The target is a transcriptional regulator from Alteromonadales, and the sequence may be one domain of it.

Target sequence: MSPEFKKCVAAAGGTQKQLAEKLGITEQAVGKWKNKKIPVMRSIEIERVLGIDRSILRPDIYHANKDVA

Starting antibody Fv, with each chain numbered sequentially from its own first residue: VH: EVQLEESGPELVKPGASVKISCKASGYTLTNYDMNWLRQKPGQGLEWIGWVDNDLTIYNEKFKDKATLTADTSSSIVYMHLSSLTSDDNAVYFCTRLHSRAGLDYWGEGTLLTVSS VL: DILMTQTPLSLPVSLGDQASISCRSSQSLLNANGNAKLEWYLQKPGQSPTLLIYKASNRFSGVPDRFSGSGSGTDFTLKISRVEAEDLGVYYCFQTLRFPDTFGAGTKLEVK

Modelled complex:
């Protein structure tokens, strides 16, 4: 289980079921992320719903410091 | 000073396409997401979509109407609107998203008029 | 899609009155951090909208303290303690919890 996936599960309440419920998708869909990168569009939804920076979820795409002002 | 400068008003014929620009100055474009909104005459605000570097997210309602792109080297975001009809008559806003607050800076709006 | 319902649609006031505007969402706007993803905007006649309130209750920089936001979950209120002429226009609530982001229909604050 990847560190970013564990962080999502913890933020949702500690179970994959809770993560799926918070995102409005199935446990099966969430389970696919264990073996793959979190989809890019999902990283934005997770940031909104769970409060985890997209740069933590997809560091290969995003640099830190979004919203530096 | 943060500014979002939209391109000027557009008067076009039905069936045409238009490309609206939003030039960002006073900040680094890639540090903030850009949003596009529509406001038809006398009506409320509608969210069209979102631009984050190369990622675009569309309201399904506009998926076949609008295409959002960004030129980060020139700090310009574009919205291309296709197959125009009088239903597309509106003011179109670009606006900057501060992820910890909200839509903090707005363009002045681009009036689009599709003539009959 | 999250439906945002504003009431009233038109709110006539005398200057100096208190004004109260309601916004209700079809589902909870609360994220896992306890923040409501609800914003309030004012659009004055002939102008672009401006941000007033974010996270349901936080005033944006430069917004007078006569503006206050409250609520959580699905029920939200914007209050203006003493309406001034510069406060007239259309107020919109806006949710950013789930795509597509959606606005309420607006509440027009106008002089009686």
């Amino acid at each position: 289980m990847s560190p970013e996936f564990k962080k999502c599960v913890a933020a949702a309440g500690g179970t994959q079921k809770q993560l799926a419920e918070k995102l409005g998708i199935t446990e099966q869909a969430v389970g696919k992320w264990k073996n793959k990168k979190i989809p890019v569009m999902r990283s934005i939804e997770i940031e909104r719903v769970l409060g985890i920076d997209r740069s933590i979820l997809r560091p290969d795409i995003y640099h830190a410091n979004k919203d530096v002002a | 000073e943060v500014q979002l400068e939209e391109s000027g008003p557009e008067l076009v014929k039905p069936g045409a396409s238009v490309k609206i620009s939003c030039k960002a100055s006073g900040y680094t474009l890639t540090n903030y997401d850009m949003n596009w909104l529509r406001q038809k005459p006398g009506q409320g605000l509608e969210w069209i979509g979102w631009v984050d570097n190369d990622l675009t997210i569309y309201n399904e309602k506009f998926k076949d109407k609008a295409t959002l792109t960004a030129d980060t080297s020139s700090s310009i975001v574009y919205m291309h609107l296709s197959s125009l009809t009088s239903d597309d008559n509106a003011v179109y806003f670009c606006t900057r998203l501060h992820s910890r607050a909200g839509l903090d800076y707005w363009g002045e709006g681009t009036l689009l008029t599709v003539s009959s | 899609d999250i439906l945002m319902t504003q009431t009233p649609l038109s709110l006539p006031v005398s200057l100096g009155d208190q004004a109260s505007i309601s916004c209700r969402s079809s589902q909870s706007l609360l994220n896992a951090n306890g923040n409501a993803k609800l914003e309030w905007y004012l659009q004055k006649p002939g102008q672009s909208p401006t941000l007033l309130i974010y996270k349901a209750s936080n005033r944006f920089s430069g917004v007078p303290d006569r503006f206050s936001g409250s609520g959580s979950g699905t029920d939200f209120t914007l209050k203006i303690s003493r309406v001034e002429a510069e406060d007239l226009g259309v107020y919109y609530c806006f949710q950013t919890l789930r795509f597509p982001d959606t606005f309420g229909a607006g509440t027009k604050l106008e002089v009686k």

Every structure and every verdict on binding below is computed from predicted interface quality, and no experiment stands behind any of them.

### Round 1: light Asn33 to Ile, light Phe99 to Pro

Binding is evaluated for the replacements light Asn33 to Ile and light Phe99 to Pro, which together are predicted to hurt it badly. The parent is kept. In the parent, light Asn33 (CDR-L1) only grazes target Leu50 and Gly51, whereas light Phe99 (CDR-L3) lies against target Ile44, Glu45 and Arg48. The variant has no reliably predicted placement, so its new contacts cannot be read. Proline is smaller and not aromatic, and the loss of the phenylalanine surface probably contributes.

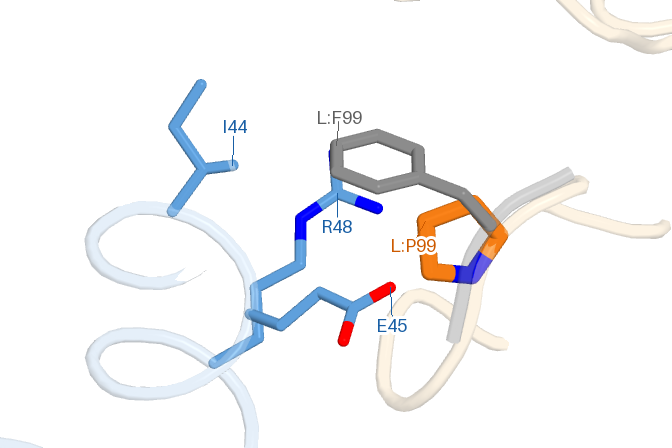
Light Phe99 to Pro beside target Ile44, Glu45 and Arg48, with the old side chain in gray, the new one in orange and the target's residues in blue. The close-ups each come from a single predicted structure, whose polar contacts are dashed; a bond that most other predictions lack is treated as absent in the text.

### Round 2: heavy Asp33 to Phe, light Phe99 to Ile

Owing to heavy Asp33 to Phe and light Phe99 to Ile, the complex weakens greatly in the prediction, and the parent stands. Heavy Asp33 (CDR-H1) forms salt bridges with target Arg54 and Lys66, and light Phe99 makes the CDR-L3 packing described above. Again the variant's pose is too uncertain to show what replaces them. A likely factor is charge: phenylalanine cannot pair with two basic residues. The share owed to isoleucine remains open.

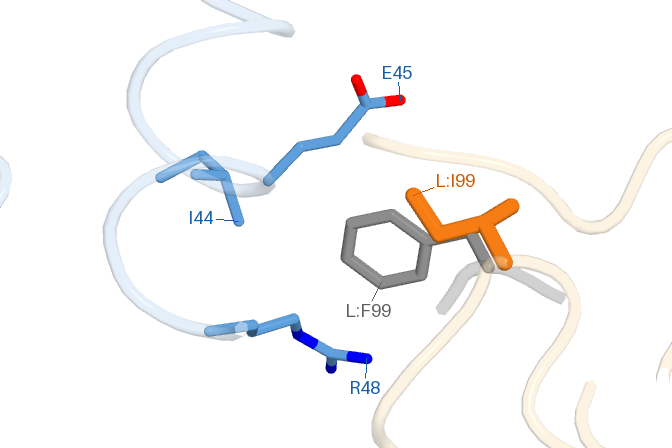
Light Phe99 to Ile, with the variant laid onto the parent's pose, near target Ile44, Glu45 and Arg48.

### Round 3: light Asn31 to Lys, light Arg98 to Val

With light Asn31 to Lys and light Arg98 to Val, the association of the antibody with the target seems, by prediction, to deteriorate sharply. The parent is unchanged. Its light Asn31 (CDR-L1) side chain hydrogen-bonds to the backbone of target Arg48 and packs against target Val49. Its light Arg98 (CDR-L3) side chain hydrogen-bonds to the backbone of target Lys22 and Leu23. No trustworthy pose shows the new contacts, but valine's hydrocarbon side chain cannot make hydrogen bonds, which may explain part of the loss.

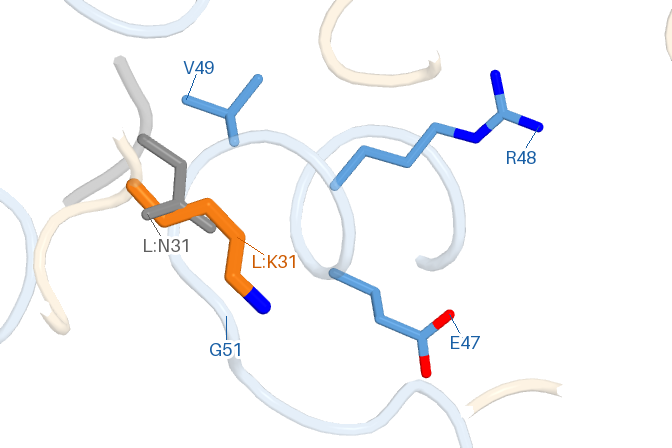
Light Asn31 to Lys near target Glu47, Arg48, Val49 and Gly51.

### Round 4: heavy Leu97 to Asn, light Leu97 to Trp

Relative to the parent, heavy Leu97 to Asn and light Leu97 to Trp make the predicted interaction with the target much weaker, so neither is carried forward. Heavy Leu97 (CDR-H3) has only a marginal contact with target Asp67, while light Leu97 (CDR-L3) packs against target Val49. The variant's placement is unresolved. Tryptophan is far bulkier than leucine and may not fit in the same space, although the pair does not separate its effect from that of the heavy-chain change.

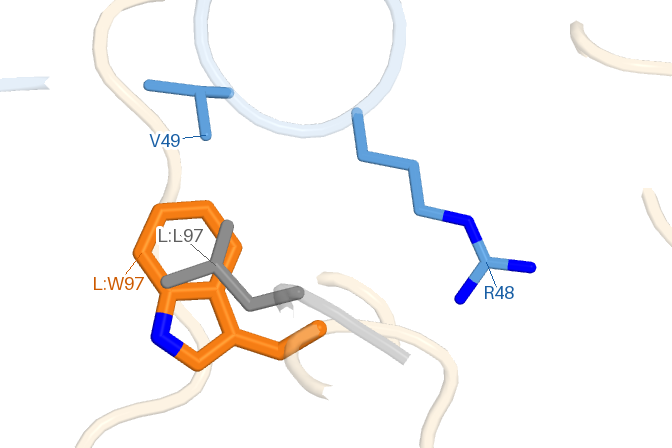
Light Leu97 to Trp near target Arg48 and Val49.

### Round 5: heavy Trp50 to Tyr, heavy Leu55 to Arg

Binding is evaluated for heavy Trp50 to Tyr and heavy Leu55 to Arg, which are predicted neither to help nor to hurt it appreciably. The parent is retained. Both positions lie in CDR-H2, where Trp50 packs on target Ile44 and Arg48, and Leu55 on target Val40 and Ile44. In the variant the antibody adopts a different pose: Tyr50 packs on target His63, and the Arg55 side chain hydrogen-bonds to the backbone of target Pro59. Polar contacts gained probably offset the nonpolar packing lost.

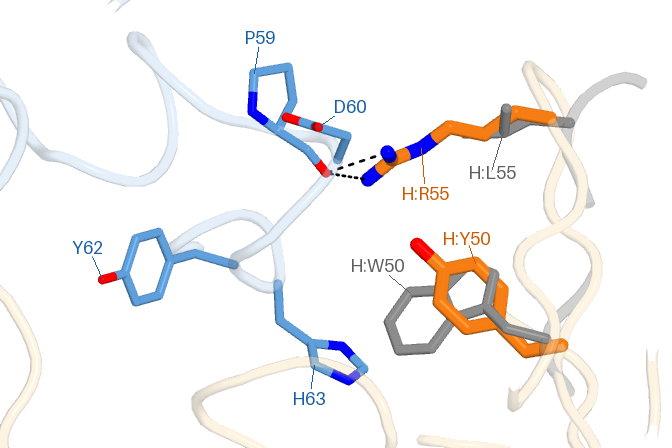
Heavy Leu55 to Arg and heavy Trp50 to Tyr, with the old binder laid onto the new pose, near target Pro59, Asp60, Tyr62 and His63.

### Round 6: heavy His98 to Glu, heavy Ser99 to Lys

Owing to heavy His98 to Glu and heavy Ser99 to Lys, the complex is expected to weaken severely, and the parent remains in place. Both residues belong to CDR-H3. His98 merely brushes target Asp67, while Ser99 hydrogen-bonds to that aspartate through both its backbone and its side chain. The variant yields no dependable pose. Glutamate brings a negative charge close to target Asp67, so repulsion is one plausible cause; what lysine contributes cannot be isolated.

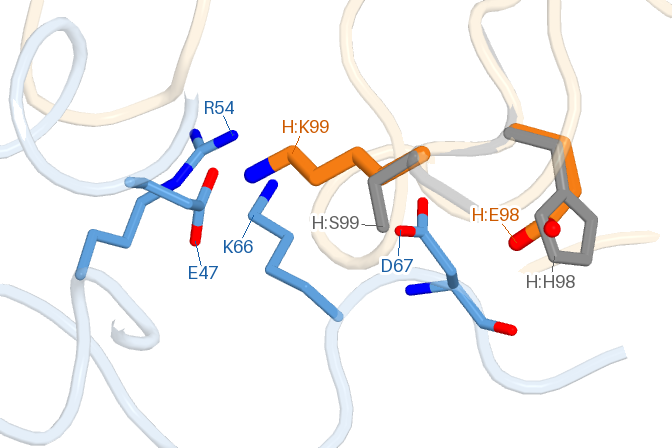
Heavy Ser99 to Lys and heavy His98 to Glu, laid onto the parent's pose, near target Glu47, Arg54, Lys66 and Asp67.

### Round 7: heavy Ile57 to Val, light Phe99 to Lys

With heavy Ile57 to Val and light Phe99 to Lys, the modelled association with the target seems to deteriorate by a large margin. The parent continues. Heavy Ile57 (CDR-H2) packs on target Met41 and Ile44, and light Phe99 on target Ile44, Glu45 and Arg48. The new arrangement cannot be placed with confidence. Valine is a modest trim, whereas lysine exchanges an aromatic ring for a positive charge near target Arg48, which is perhaps the more damaging change.

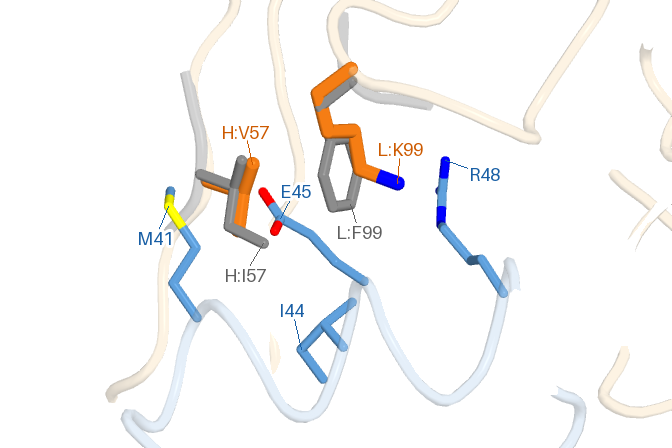
Light Phe99 to Lys and heavy Ile57 to Val, laid onto the parent's pose, near target Met41, Ile44, Glu45 and Arg48.

### Round 8: heavy Leu55 to Ile, light Asn33 to Ile

Relative to the parent, heavy Leu55 to Ile and light Asn33 to Ile make the predicted interaction with the target stronger. Both are carried forward in a new parent. Heavy Ile55 still packs on target Val40 but meets target Tyr62 instead of Ile44. Light Ile33 now packs on target Gly51, which asparagine only grazed, and light Arg98 gains packing on target Leu23. The added nonpolar contact probably helps, though the two replacements are not tested apart.

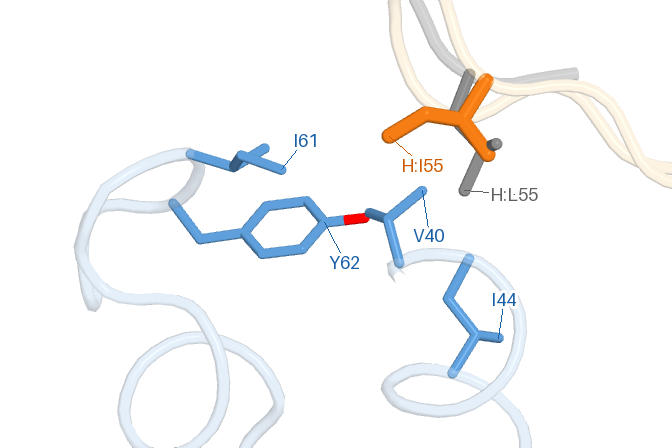
Heavy Leu55 to Ile near target Val40, Ile44, Ile61 and Tyr62.

### Round 9: heavy Ser99 to Arg, light Lys37 to Met

Binding is evaluated for heavy Ser99 to Arg and light Lys37 to Met, which are predicted to leave it about level. The parent does not change. Heavy Arg99 gives up serine's hydrogen bonds to target Asp67 and packs on target Arg54, a residue of like charge. Heavy Asp33 also loses its salt bridge with target Lys66. Light residue 37 (CDR-L1) has only slight contact with target Arg48 before and after. The new packing may be offset by the lost polar contacts and by repulsion between the arginines.

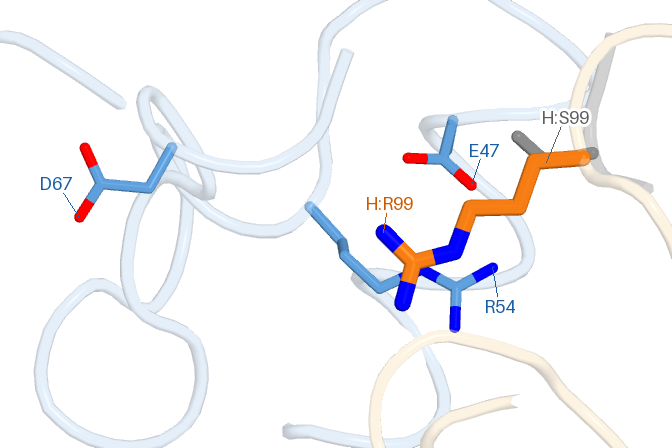
Heavy Ser99 to Arg near target Glu47, Arg54 and Asp67.

### Round 10: heavy Asp52 to Tyr, heavy Ser99 to Arg

Owing to heavy Asp52 to Tyr and heavy Ser99 to Arg, the complex strengthens in the prediction, and both replacements enter the parent. Asp52 (CDR-H2) forms salt bridges with target Arg54 and Lys66, and hydrogen-bonds to and packs on target Tyr62; Tyr52 keeps only the packing. Arg99 now makes salt bridges with target Glu47 and Asp53 while still lying against Arg54. Several CDR-H1 contacts disappear: the backbone hydrogen bonds of heavy Thr30 and Asn31, and the packing of heavy Tyr32 on target Asp67. Arginine's pairing with two acids plausibly outweighs these losses, but Tyr52's share is unresolved.

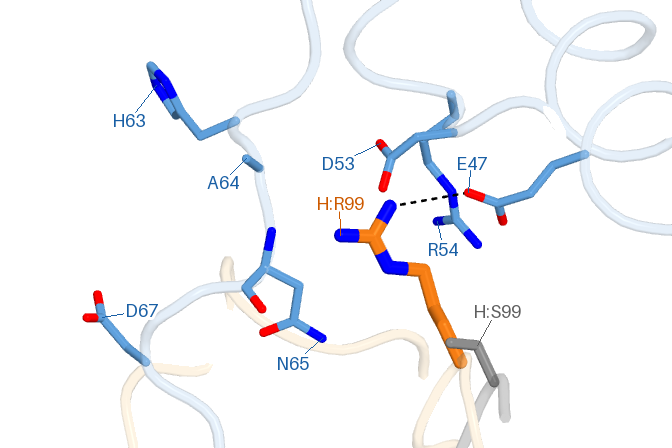
Heavy Ser99 to Arg near target Glu47, Asp53, Arg54, His63, Ala64, Asn65 and Asp67.

### Round 11: heavy Asn31 to Asp, heavy Arg100 to Lys

With heavy Asn31 to Asp and heavy Arg100 to Lys, the association is predicted to hold at about the same level, so the parent stays. Asn31 (CDR-H1) lightly touches target Asn65 and Asp67, and Asp31 touches only Asn65. Arg100 (CDR-H3) has a faint contact with target Val68 that lysine does not keep. Since both residues contribute little in this parent, little change is unsurprising.

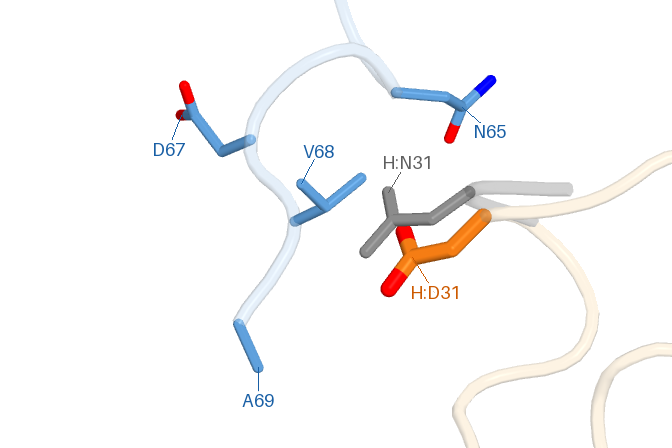
Heavy Asn31 to Asp near target Asn65, Asp67, Val68 and Ala69.

### Round 12: heavy Asn53 to Gly, heavy His98 to Asn

Relative to the parent, heavy Asn53 to Gly and heavy His98 to Asn make the computed interaction with the target stronger, and both are carried forward. Residue 53 (CDR-H2) has no lasting target contact in either form. Asn98, by contrast, packs on target Asp67, and its side chain hydrogen-bonds to the backbone of Val68, where histidine made only slight contact. Heavy Arg99 and Arg100 also gain hydrogen bonds to Asp67. A small, polar, uncharged side chain seems to suit this spot, though glycine's indirect effect is not excluded.

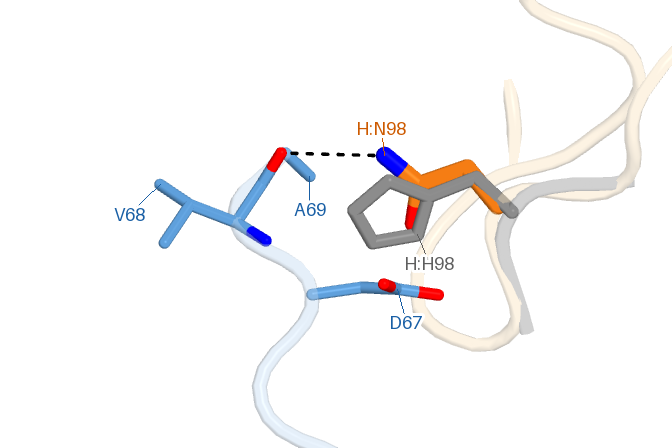
Heavy His98 to Asn near target Asp67, Val68 and Ala69.

### Round 13: heavy Arg99 to Gly, light Asp101 to Glu

Binding is evaluated for heavy Arg99 to Gly and light Asp101 to Glu, which are predicted to hurt it badly. The parent is kept. Gly99 loses the salt bridges with target Glu47 and Asp53 and every other steady contact, and neighboring Asn98 and Arg100 lose contacts too. Light Glu101 (CDR-L3) preserves aspartate's salt bridge with target Arg48. The lost arginine therefore looks the likelier cause, because glycine has no side chain to meet the two acids.

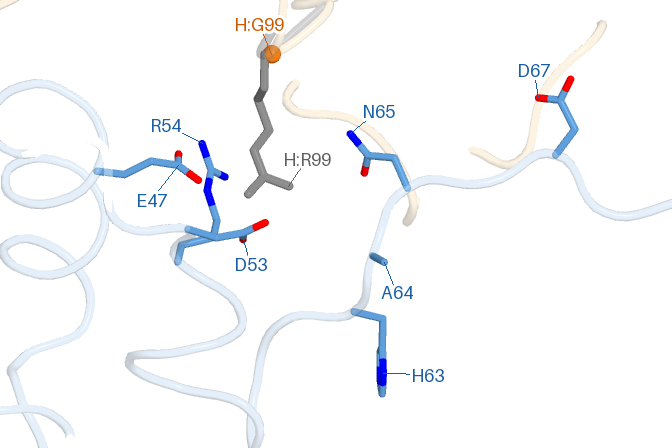
Heavy Arg99 to Gly near target Glu47, Asp53, Arg54, His63, Ala64, Asn65 and Asp67.

### Round 14: light Asn31 to Gly, light Leu97 to Met

Owing to light Asn31 to Gly and light Leu97 to Met, the complex weakens greatly by prediction, and the parent stands. Gly31 loses the hydrogen bond to the backbone of target Arg48 and nearly all contact with Val49. Met97 still packs on Val49. Light Ile33 also comes away from target Gly51, despite small gains elsewhere. The missing asparagine side chain is a reasonable suspect, but methionine is not cleared.

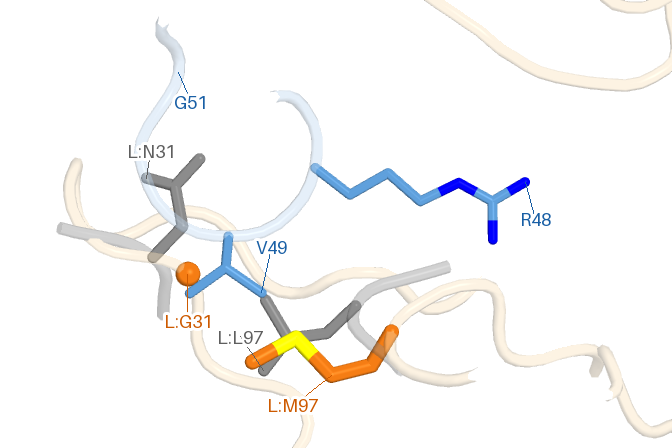
Light Asn31 to Gly and light Leu97 to Met near target Arg48, Val49 and Gly51.

### Round 15: heavy Tyr52 to Phe, light Phe99 to Arg

With heavy Tyr52 to Phe and light Phe99 to Arg, the predicted association with the target seems to deteriorate, and the parent is unchanged. Phe52 retains the packing on target Tyr62. Light Arg99 trades its packing on target Ile44, Glu45 and Arg48 for a salt bridge with Glu45, but sits close to target Arg42. Repulsion there, together with the lost aromatic surface, may outweigh the new pairing.

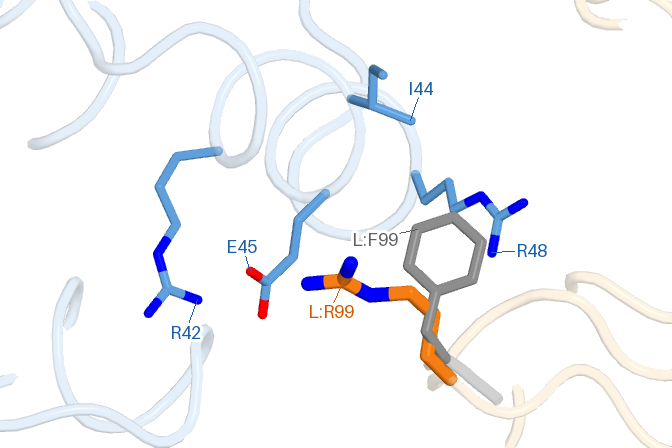
Light Phe99 to Arg near target Arg42, Ile44, Glu45 and Arg48.

### Round 16: heavy Thr56 to Gly, light Asn31 to Ser

Relative to the parent, heavy Thr56 to Gly and light Asn31 to Ser make the modelled interaction with the target weaker, and neither is adopted. Thr56 (CDR-H2) makes only a slight contact with target Met41, which glycine loses. Light Ser31 still packs on Val49 but no longer hydrogen-bonds to the backbone of Arg48; the shorter side chain may not reach. Heavy Arg99 also loses its salt bridge with Asp53, so the cause remains shared.

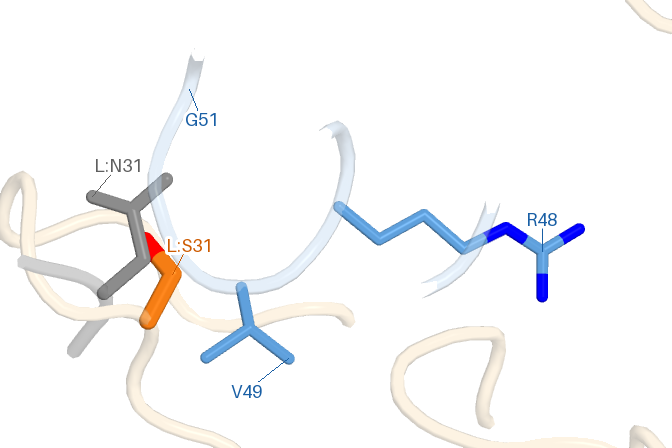
Light Asn31 to Ser near target Arg48, Val49 and Gly51.

### The final design

The best design is the parent from round 12, predicted to bind far more strongly than the start. It carries heavy Asp52 to Tyr, Asn53 to Gly, Leu55 to Ile, His98 to Asn and Ser99 to Arg, and light Asn33 to Ile.

Final antibody Fv: VH: EVQLEESGPELVKPGASVKISCKASGYTLTNYDMNWLRQKPGQGLEWIGWVYGDITIYNEKFKDKATLTADTSSSIVYMHLSSLTSDDNAVYFCTRLNRRAGLDYWGEGTLLTVSS VL: DILMTQTPLSLPVSLGDQASISCRSSQSLLNAIGNAKLEWYLQKPGQSPTLLIYKASNRFSGVPDRFSGSGSGTDFTLKISRVEAEDLGVYYCFQTLRFPDTFGAGTKLEVK

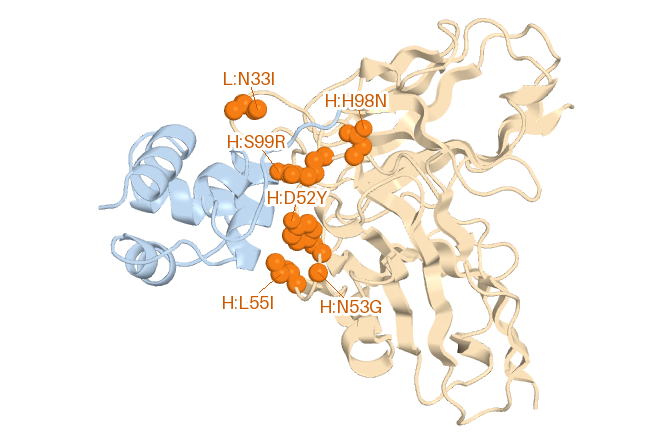
The whole final complex, with the target in pale blue, the binder in pale orange and the side chains that differ from the start as orange spheres.

### What this target wants from a binder

The predictions favor a positively charged heavy CDR-H3 facing the target's acidic residues. Arginine at heavy 99 can pair with target Glu47 and Asp53, although its benefit appears only in some combinations; glycine there coincides with a large loss. Beside it, heavy 98 favors small, neutral asparagine, while glutamate near target Asp67 is best avoided. Heavy Asp33 is worth keeping for its salt bridge with target Arg54.

CDR-H2 favors nonpolar or aromatic side chains against target Val40, Met41, Ile44 and Tyr62: Trp50, Tyr52, Ile55 and Ile57 serve in the final design. Heavy 50 and 55 tolerate a joint change, but only with a shifted pose.

On the light chain, Phe99 appears to need its aromatic bulk. Proline, isoleucine, lysine and arginine all fall in weaker variants, though always with a partner change. Asn31 likewise looks hard to replace, since lysine, glycine and serine all accompany losses. Ile33 adds packing on target Gly51 in a successful pair, yet does not rescue the pair with Pro99. Leu97 and Arg98 are prudently left alone, as is Asp101 for its salt bridge with target Arg48, although none of these three is tested in isolation.